Researcher: How can a nanobody grip a site that mixes greasy proline and leucine side chains with charged groups and exposed backbone? The target is an HTH cro/C1-type domain-containing protein from Verrucomicrobiota.

Target: MSRTHNKTSLPRFSALPKTYETLCRLHMPRTIHDGIELEAATEIIDLMAGHKLTKDQEDYLTTLADLVAVYEENHIDQLPKLKPHEFLAAHLDNIGMSATAWGKLIGIDRSTASRLLRGERKFNTDHIRKTAEALHIDAGLMI

Starting nanobody: DVQLQASGGGSVQAGGSLRLSCVASQNIFEFGLVGWYRQVPGSQRERVALILGDSISYAGSVEGRFTISRDNAKNSIYLQMNNLKPEDSAVYYCRALYGRLYWGQGTQVTVSS

A model of the two together, with the target as the first chain:
């Protein structure tokens, strides 16, 4: 995995607002038009990823991540990046951990683990948090 | 509309100090994700220091040498830069994310050997 993480240059998660309205006052979700707007959205995602979220924070993160995904889908040839499931699958392979073993580690069955690693099912916030904790990886890589 | 005005750049010799200031036309620094970025021509813009609430973060390359601060009464943020090195030479930008993204005009910092 050649991606460098940037978490050391961001404030702490505890400083983020806890309600949907106050998160929108901080950063109003909008269609992303360029790399500058993408960077701002990614900073907020990186601040939230891997933590235990309020329901509002979870809903906000999902909304913002969906907007990022739409932008990246339209610019995939310009931004060579592994999708979250591809990253995790490659990492598990490098450390010699099977999908079943990973699933047991975070409390999901074999079928769910396999679908998540193939990209047939999206990671939810619990999957991301538990995996980041257990494997000591940057949770932002799984969004 | 919100405007950010950065100031305090200049030329210094290595080991010197500079203090950057940025004033906002509205109260956006108190609750925003705000701070300083820098850019060397031909390179990507780099985060230098950020504040969100009472949480402050620094790039590893400046930690221990730079101090960001905020004065909400003056709608201003500051970057105290000590023990400056030639690699700190860049255009410095203040930035605020509060609802929308706002950037100040750059201020040039030049550190000579």
């Amino acid at each position: 995995m050649s991606r460098t993480h940037n978490k050391t240059s961001l404030p702490r998660f505890s400083a983020l607002p806890k309600t949907y309205e106050t998160l929108c006052r901080l950063h109003m979700p909008r269609t992303i038009h360029d790399g500058i707007e993408l960077e701002a959205a990614t900073e907020i995602i990186d601040l939230m990823a891997g933590h235990k979220l309020t329901k509002d924070q979870e809903d906000y993160l999902t909304t913002l991540a969906d907007l990022v995904a739409v932008y990246e889908e339209n610019h995939i040839d310009q931004l060579p990046k592994l999708k979250p499931h591809e990253f995790l699958a490659a990492h598990l392979d490098n450390i010699g951990m099977s999908a079943t073993a990973w699933g047991k580690l975070i409390g999901i069955d074999r079928s769910t683990a396999s679908r998540l690693l193939r990209g047939e099912r999206k990671f939810n916030t619990d999957h991301i948090r538990k995996t980041a904790e257990a494997l000591h990886i940057d949770a932002g890589l799984m969004i | 509309d919100v405007q950010l005005q950065a100031s305090g750049g200049g030329s210094v010799q290595a080991g010197g100090s500079l203090r950057l200031s940025c004033v906002a036309s509205q109260n956006i620094f108190e609750f925003g994700l705000v701070g300083w970025y820098r850019q060397v021509p031909g390179s990507q813009r780099e985060r230098v220091a950020l504040i969100l609430g009472d949480s402050i973060s620094y790039a590893g390359s400046v930690e221990g040498r730079f101090t960001i601060s905020r004065d909400n009464a003056k709608n201003s943020i500051y970057l105290q830069m000590n023990n400056l090195k030639p690699e700190d030479s860049a255009v410095y930008y203040c930035r605020a994310l509060y609802g929308r993204l706002y950037w100040g005009q750059g201020t040039q910092v030049t550190v000579s050997s």

Modeller: It has to cover the nonpolar surface while finding partners for any polar groups it buries. Every structure and outcome here is a prediction, with no binding measurement behind it.

Researcher: What happens if the nanobody takes leucine 33 to isoleucine, serine 55 to leucine and arginine 95 to histidine, one mutation per CDR?

Modeller: Predicted affinity decreases sharply, and no reliable binding mode emerges. Originally Leu33 and Ser55 rest on target Pro11, Ser55 hydrogen-bonds to target Arg12's backbone, and Arg95 forms a salt bridge with target Glu43. Losing those polar partners may be costly.

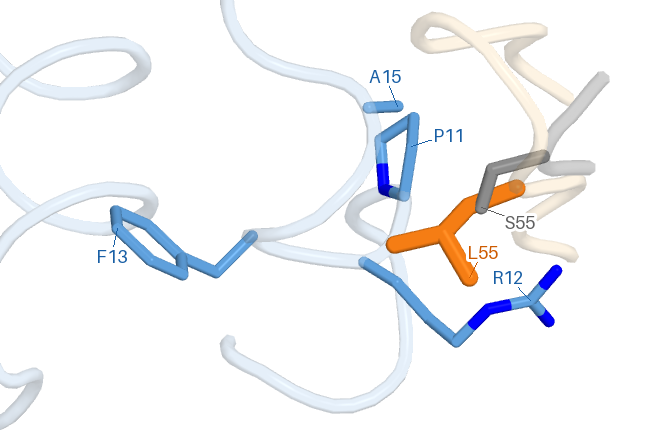
Serine 55 to leucine, overlaid on the earlier pose near target Pro11 and Arg12, with the old side chain gray, the new orange and the target blue. Here and below, any dashes link polar atoms that lie close in one sampled model; the text counts only contacts that most of the models share.

Researcher: And leucine 97 to histidine with tyrosine 98 to valine, in CDR3?

Modeller: There is a large decrease in predicted affinity. Leu97 lies against target His27 and Ile44, and Tyr98 against target Arg25. A polar histidine and a short valine may cover these poorly, but their placement is uncertain.

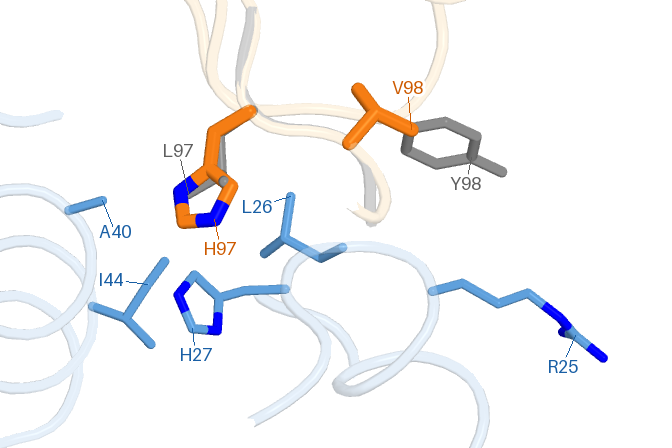
Leucine 97 to histidine and tyrosine 98 to valine, overlaid near target Arg25, His27 and Ile44.

Researcher: What about leucine 33 to methionine, glycine 53 to alanine and tyrosine 58 to phenylalanine?

Modeller: Predicted affinity increases, making this candidate the current lead. In CDR1, Met33 keeps target Pro11 and also reaches target Leu47. In CDR2, Ala53 and Phe58 only graze the target, and Ser57 loses its packing on target Pro11. Methionine's longer, flexible chain plausibly helps, though its effect is not isolated.

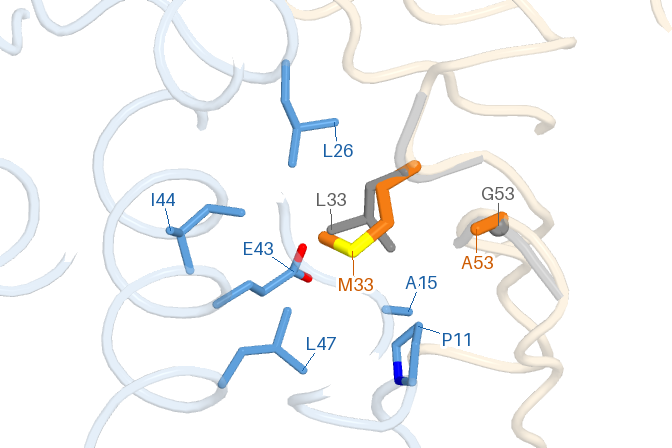
Leucine 33 to methionine and glycine 53 to alanine, near target Pro11, Ala15 and Leu47.

Researcher: How do serine 57 to methionine, tyrosine 98 to asparagine and glycine 99 to valine fare?

Modeller: Predicted affinity decreases steeply, leaving no dependable pose. In the current lead, Ser57 hydrogen-bonds to target Ser9's backbone, and Gly99 in CDR3 pairs with the backbone of target Arg25, Leu26 and Met28. Valine could obstruct that close approach.

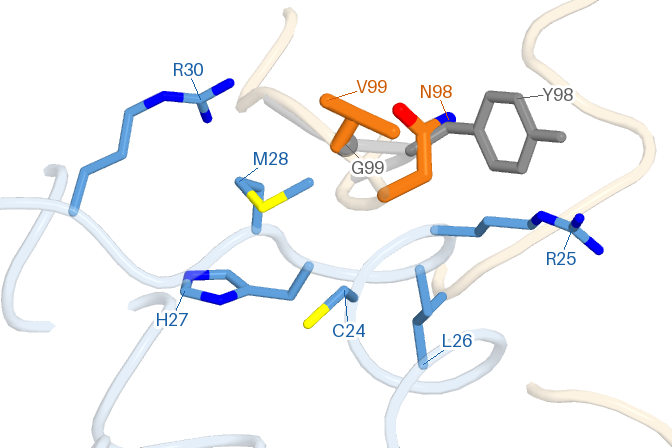
Glycine 99 to valine and tyrosine 98 to asparagine, overlaid near target Arg25, Leu26 and Met28.

Researcher: And glycine 32 to alanine, methionine 33 to leucine and phenylalanine 58 to tyrosine?

Modeller: These greatly decrease predicted affinity. Leu33 no longer reaches target Leu47, although Ser57 regains target Pro11, and positions 32 and 58 keep their faint contacts. That fits a role for methionine, but alanine might also strain CDR1.

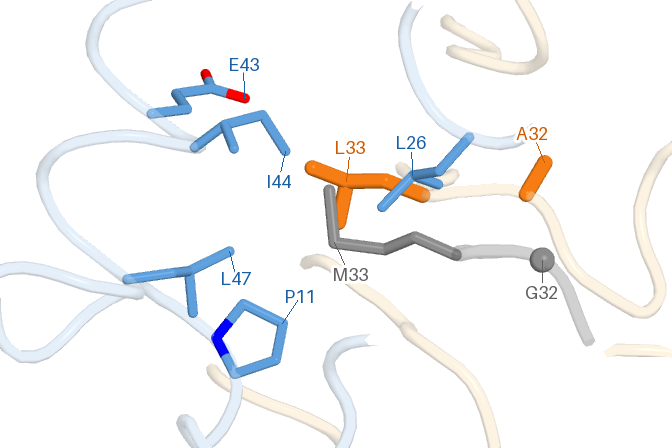
Methionine 33 to leucine and glycine 32 to alanine, near target Pro11, Leu26 and Leu47.

Researcher: What of phenylalanine 31 to alanine, aspartate 54 to lysine and phenylalanine 58 to isoleucine?

Modeller: Predicted affinity decreases heavily, and the pose becomes uncertain. All three original residues only brush the target, so contacts explain little. Lysine in CDR2 might repel nearby target Arg12.

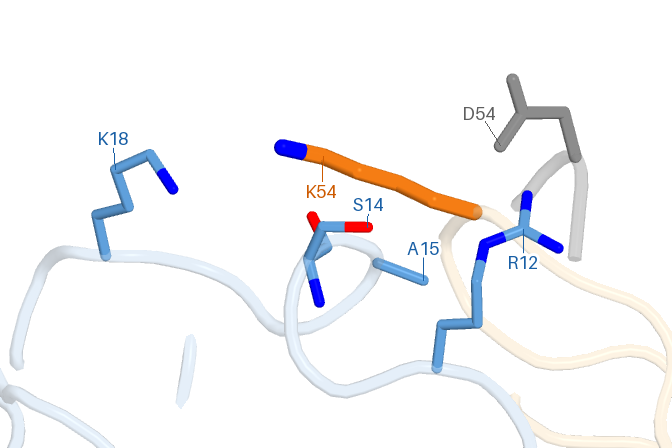
Aspartate 54 to lysine, overlaid near target Arg12 and Lys18.

Researcher: And leucine 50 to histidine with tyrosine 98 to isoleucine?

Modeller: The pair decreases predicted affinity sharply, with no trustworthy complex. Leu50 in CDR2 sits on target Pro11, whose nonpolar ring may suit histidine poorly. Tyr98 only skims target Arg25 and Leu26 in the current lead.

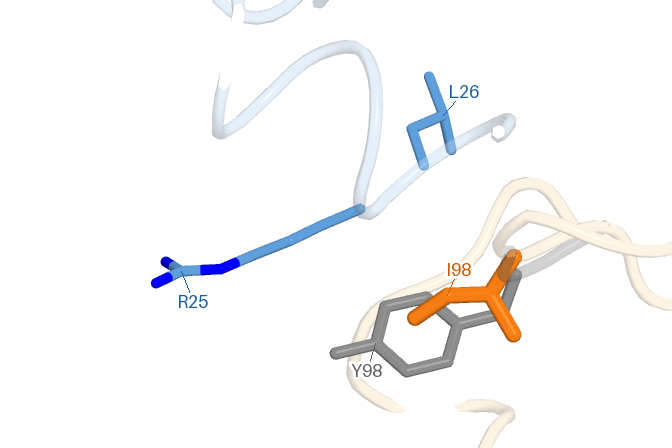
Tyrosine 98 to isoleucine, overlaid near target Arg25 and Leu26.

Researcher: What does leucine 101 to alanine do alone?

Modeller: It increases predicted affinity and joins the current lead. This CDR3 leucine packs against target Ile36 and Ala40, whereas alanine just grazes the latter. Nanobody Arg100 also stops sitting close to target Arg30, so relief of charge repulsion may outweigh the lost packing.

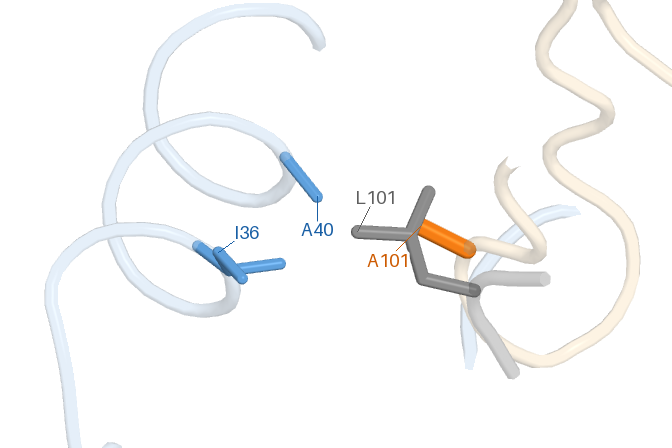
Leucine 101 to alanine, near target Ile36 and Ala40.

Researcher: How about methionine 33 to phenylalanine with tyrosine 98 to arginine?

Modeller: Predicted affinity decreases greatly, and the nanobody cannot be placed reliably. A rigid ring may not fit where Met33 meets target Pro11 and Leu47. Arginine would also bring positive charge to where Tyr98 rests on target Arg25.

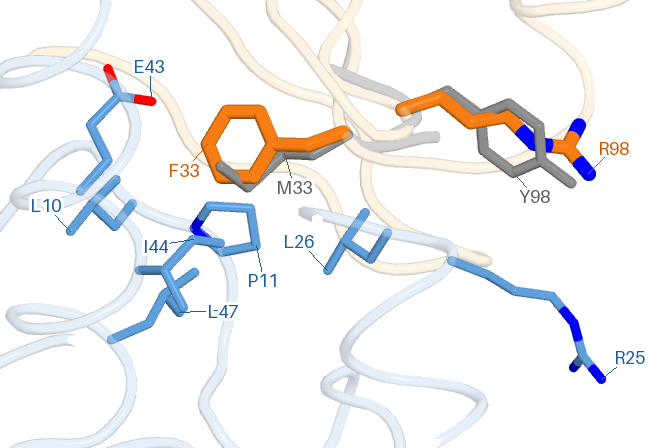
Methionine 33 to phenylalanine and tyrosine 98 to arginine, overlaid near target Pro11, Arg25 and Leu47.

Researcher: And leucine 50 to isoleucine with alanine 59 to tyrosine, in CDR2?

Modeller: A large decrease in predicted affinity follows, without a settled pose. Isoleucine branches nearer the backbone, perhaps spoiling Leu50's fit on target Pro11, while tyrosine adds bulk where Ala59 brushes target Ser9.

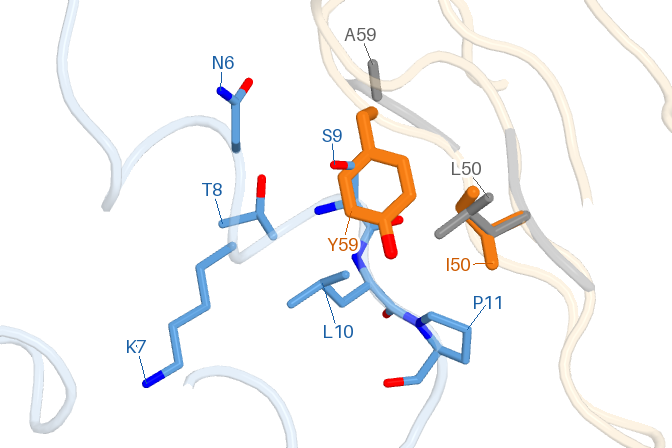
Alanine 59 to tyrosine and leucine 50 to isoleucine, overlaid near target Ser9 and Pro11.

Researcher: What about serine 57 to phenylalanine, leucine 97 to isoleucine and tyrosine 98 to histidine?

Modeller: Predicted affinity decreases steeply, and the new contacts are uncertain. Phenylalanine lacks Ser57's hydroxyl, a likely partner for target Ser9's backbone. The CDR3 mutations may disturb packing on target Arg25, His27 and Ile44.

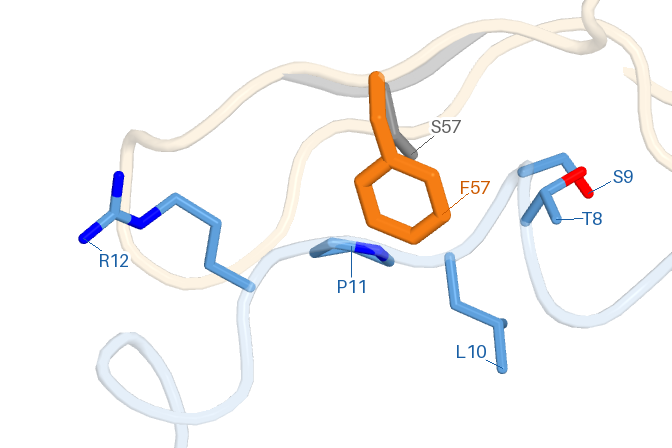
Serine 57 to phenylalanine, overlaid near target Ser9 and Leu10.

Researcher: And glycine 32 to asparagine, leucine 50 to isoleucine and leucine 52 to phenylalanine?

Modeller: Together they sharply decrease predicted affinity, with no convincing pose. Leu52 in CDR2 nestles among target Pro11, Ala15, Leu16 and Leu26. Phenylalanine may overfill that space, though either companion mutation could contribute.

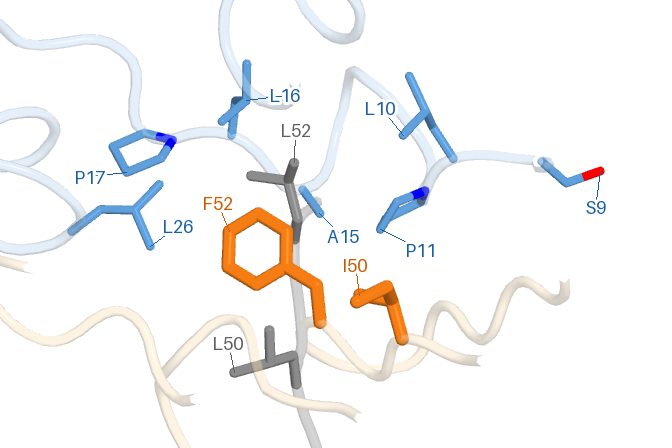
Leucine 52 to phenylalanine and leucine 50 to isoleucine, near target Pro11, Leu16 and Leu26.

Researcher: What does phenylalanine 31 to leucine do?

Modeller: Predicted affinity is essentially unchanged, so the current lead stays. Either CDR1 side chain only skims target Leu26, which suggests little depends on the ring.

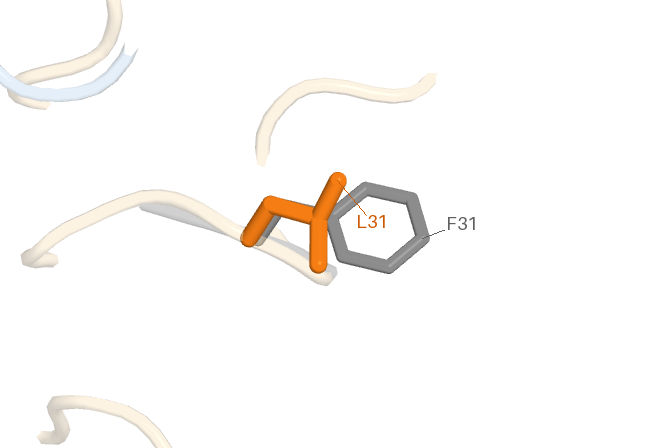
Phenylalanine 31 to leucine, with no target residue close enough to draw.

Researcher: And phenylalanine 31 to glutamate with tyrosine 98 to tryptophan?

Modeller: Predicted affinity increases, and both enter the current lead. Glu31 stays peripheral, while Trp98 covers target Leu26 as well as the target Arg25 that tyrosine meets. The broader ring is the likelier cause, but neither mutation appears alone.

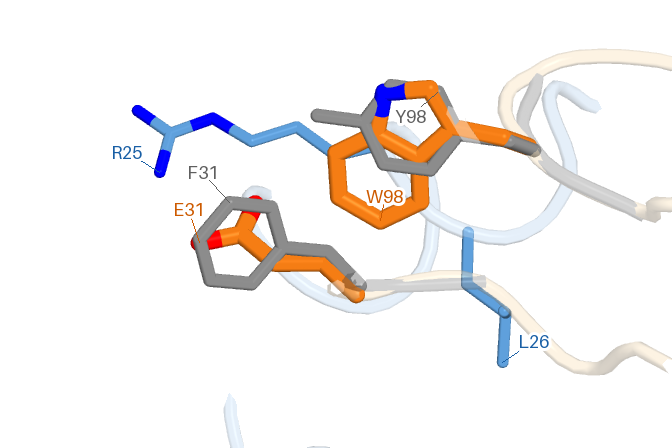
Tyrosine 98 to tryptophan and phenylalanine 31 to glutamate, with target Arg25 and Leu26.

Researcher: How about phenylalanine 58 to glutamine with glycine 99 to aspartate?

Modeller: Predicted affinity decreases greatly. The nanobody shifts, and neither new residue holds a steady contact. Gly99's backbone bonds to target Arg25, Leu26 and Met28 vanish, suggesting that this pairing leaves little room for a side chain.

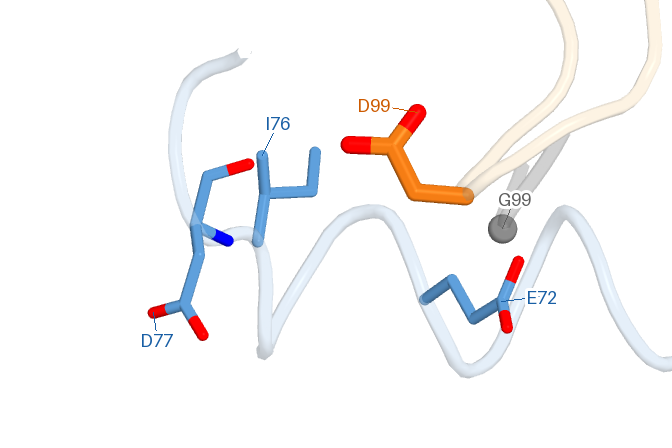
Glycine 99 to aspartate, with the old binder laid onto the new pose near target Glu72, Ile76 and Asp77.

Researcher: And alanine 59 to threonine with leucine 97 to tyrosine?

Modeller: The result is a large decrease in predicted affinity. Thr59, like alanine, brushes target Ser9. Tyr97 keeps leucine's contacts, adds target Leu26 and Ala40, and hydrogen-bonds to target Glu43. Trp98 gains a backbone bond to target Leu26, and Arg100 meets target Arg30. However, Leu52 and Trp98 stop packing on target Leu26, and Trp98 leaves target Arg25. Tyrosine may gain its contacts at its neighbours' expense.

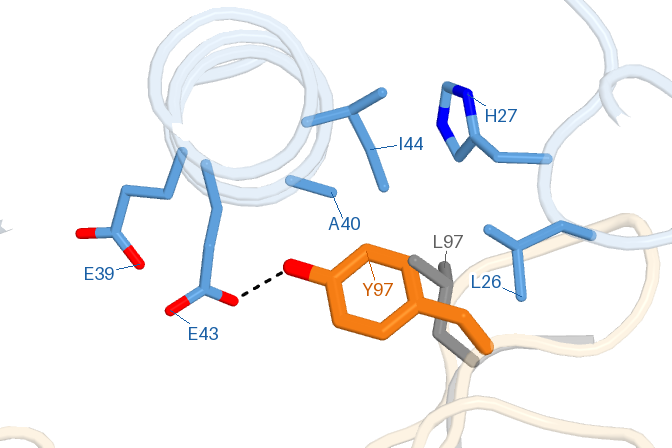
Leucine 97 to tyrosine, near target Leu26, His27, Glu43 and Ile44.

Researcher: What about methionine 33 to tyrosine with leucine 52 to valine?

Modeller: Predicted affinity decreases sharply, with no reliable arrangement. Tyrosine may crowd Met33's place by target Pro11 and Leu47, while valine may be too short to fill Leu52's nonpolar niche.

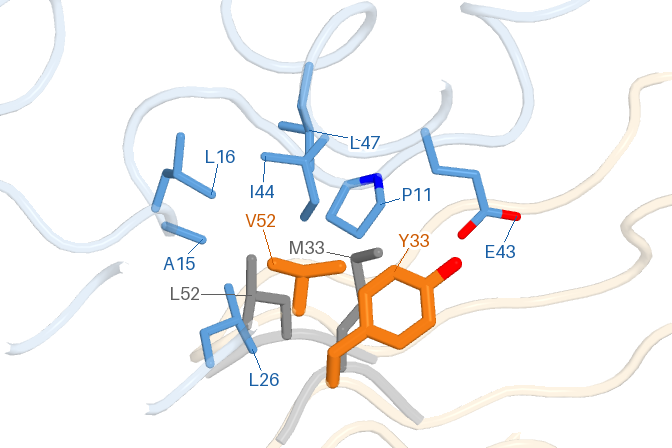
Methionine 33 to tyrosine and leucine 52 to valine, overlaid near target Pro11, Leu26 and Leu47.

Researcher: Which candidate is best overall?

Modeller: The one carrying Glu31, Met33, Ala53, Phe58, Trp98 and Ala101. Its predicted affinity is far above the starting nanobody's, and its interface is modelled with confidence.

Final nanobody: DVQLQASGGGSVQAGGSLRLSCVASQNIFEEGMVGWYRQVPGSQRERVALILADSISFAGSVEGRFTISRDNAKNSIYLQMNNLKPEDSAVYYCRALWGRAYWGQGTQVTVSS

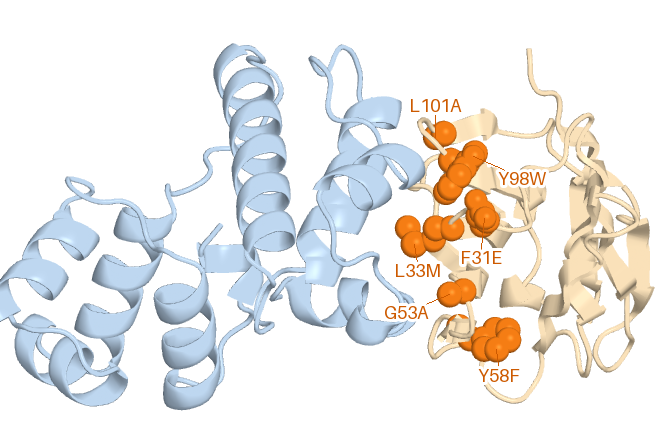
The final complex, with the target pale blue, the binder pale orange and side chains that differ from the start as orange spheres.

Researcher: So what does this target want from a binder?

Modeller: The predictions favor nonaromatic, hydrophobic side chains around target Pro11: Leu50, Leu52 and a Met33 that also reaches target Leu47. In CDR3 they favor Leu97 on target His27 and Ile44, a broad ring at 98 over target Arg25 and Leu26, glycine at 99 for backbone pairing, and a small residue at 101.

Polar partners complete the modelled interface. Ser55 and Ser57 bond to the target's loop backbone, while Tyr37, Arg47 and Arg95 engage target Glu43. Arg45 pairs with target Glu39, and Asp54 with target Arg12.

The predictions disfavor rings at 33, 52, 57 and 97, side chains at 99, and positive charge beside the target's arginines. Those warnings come mostly from combined mutations, so each remains an inference.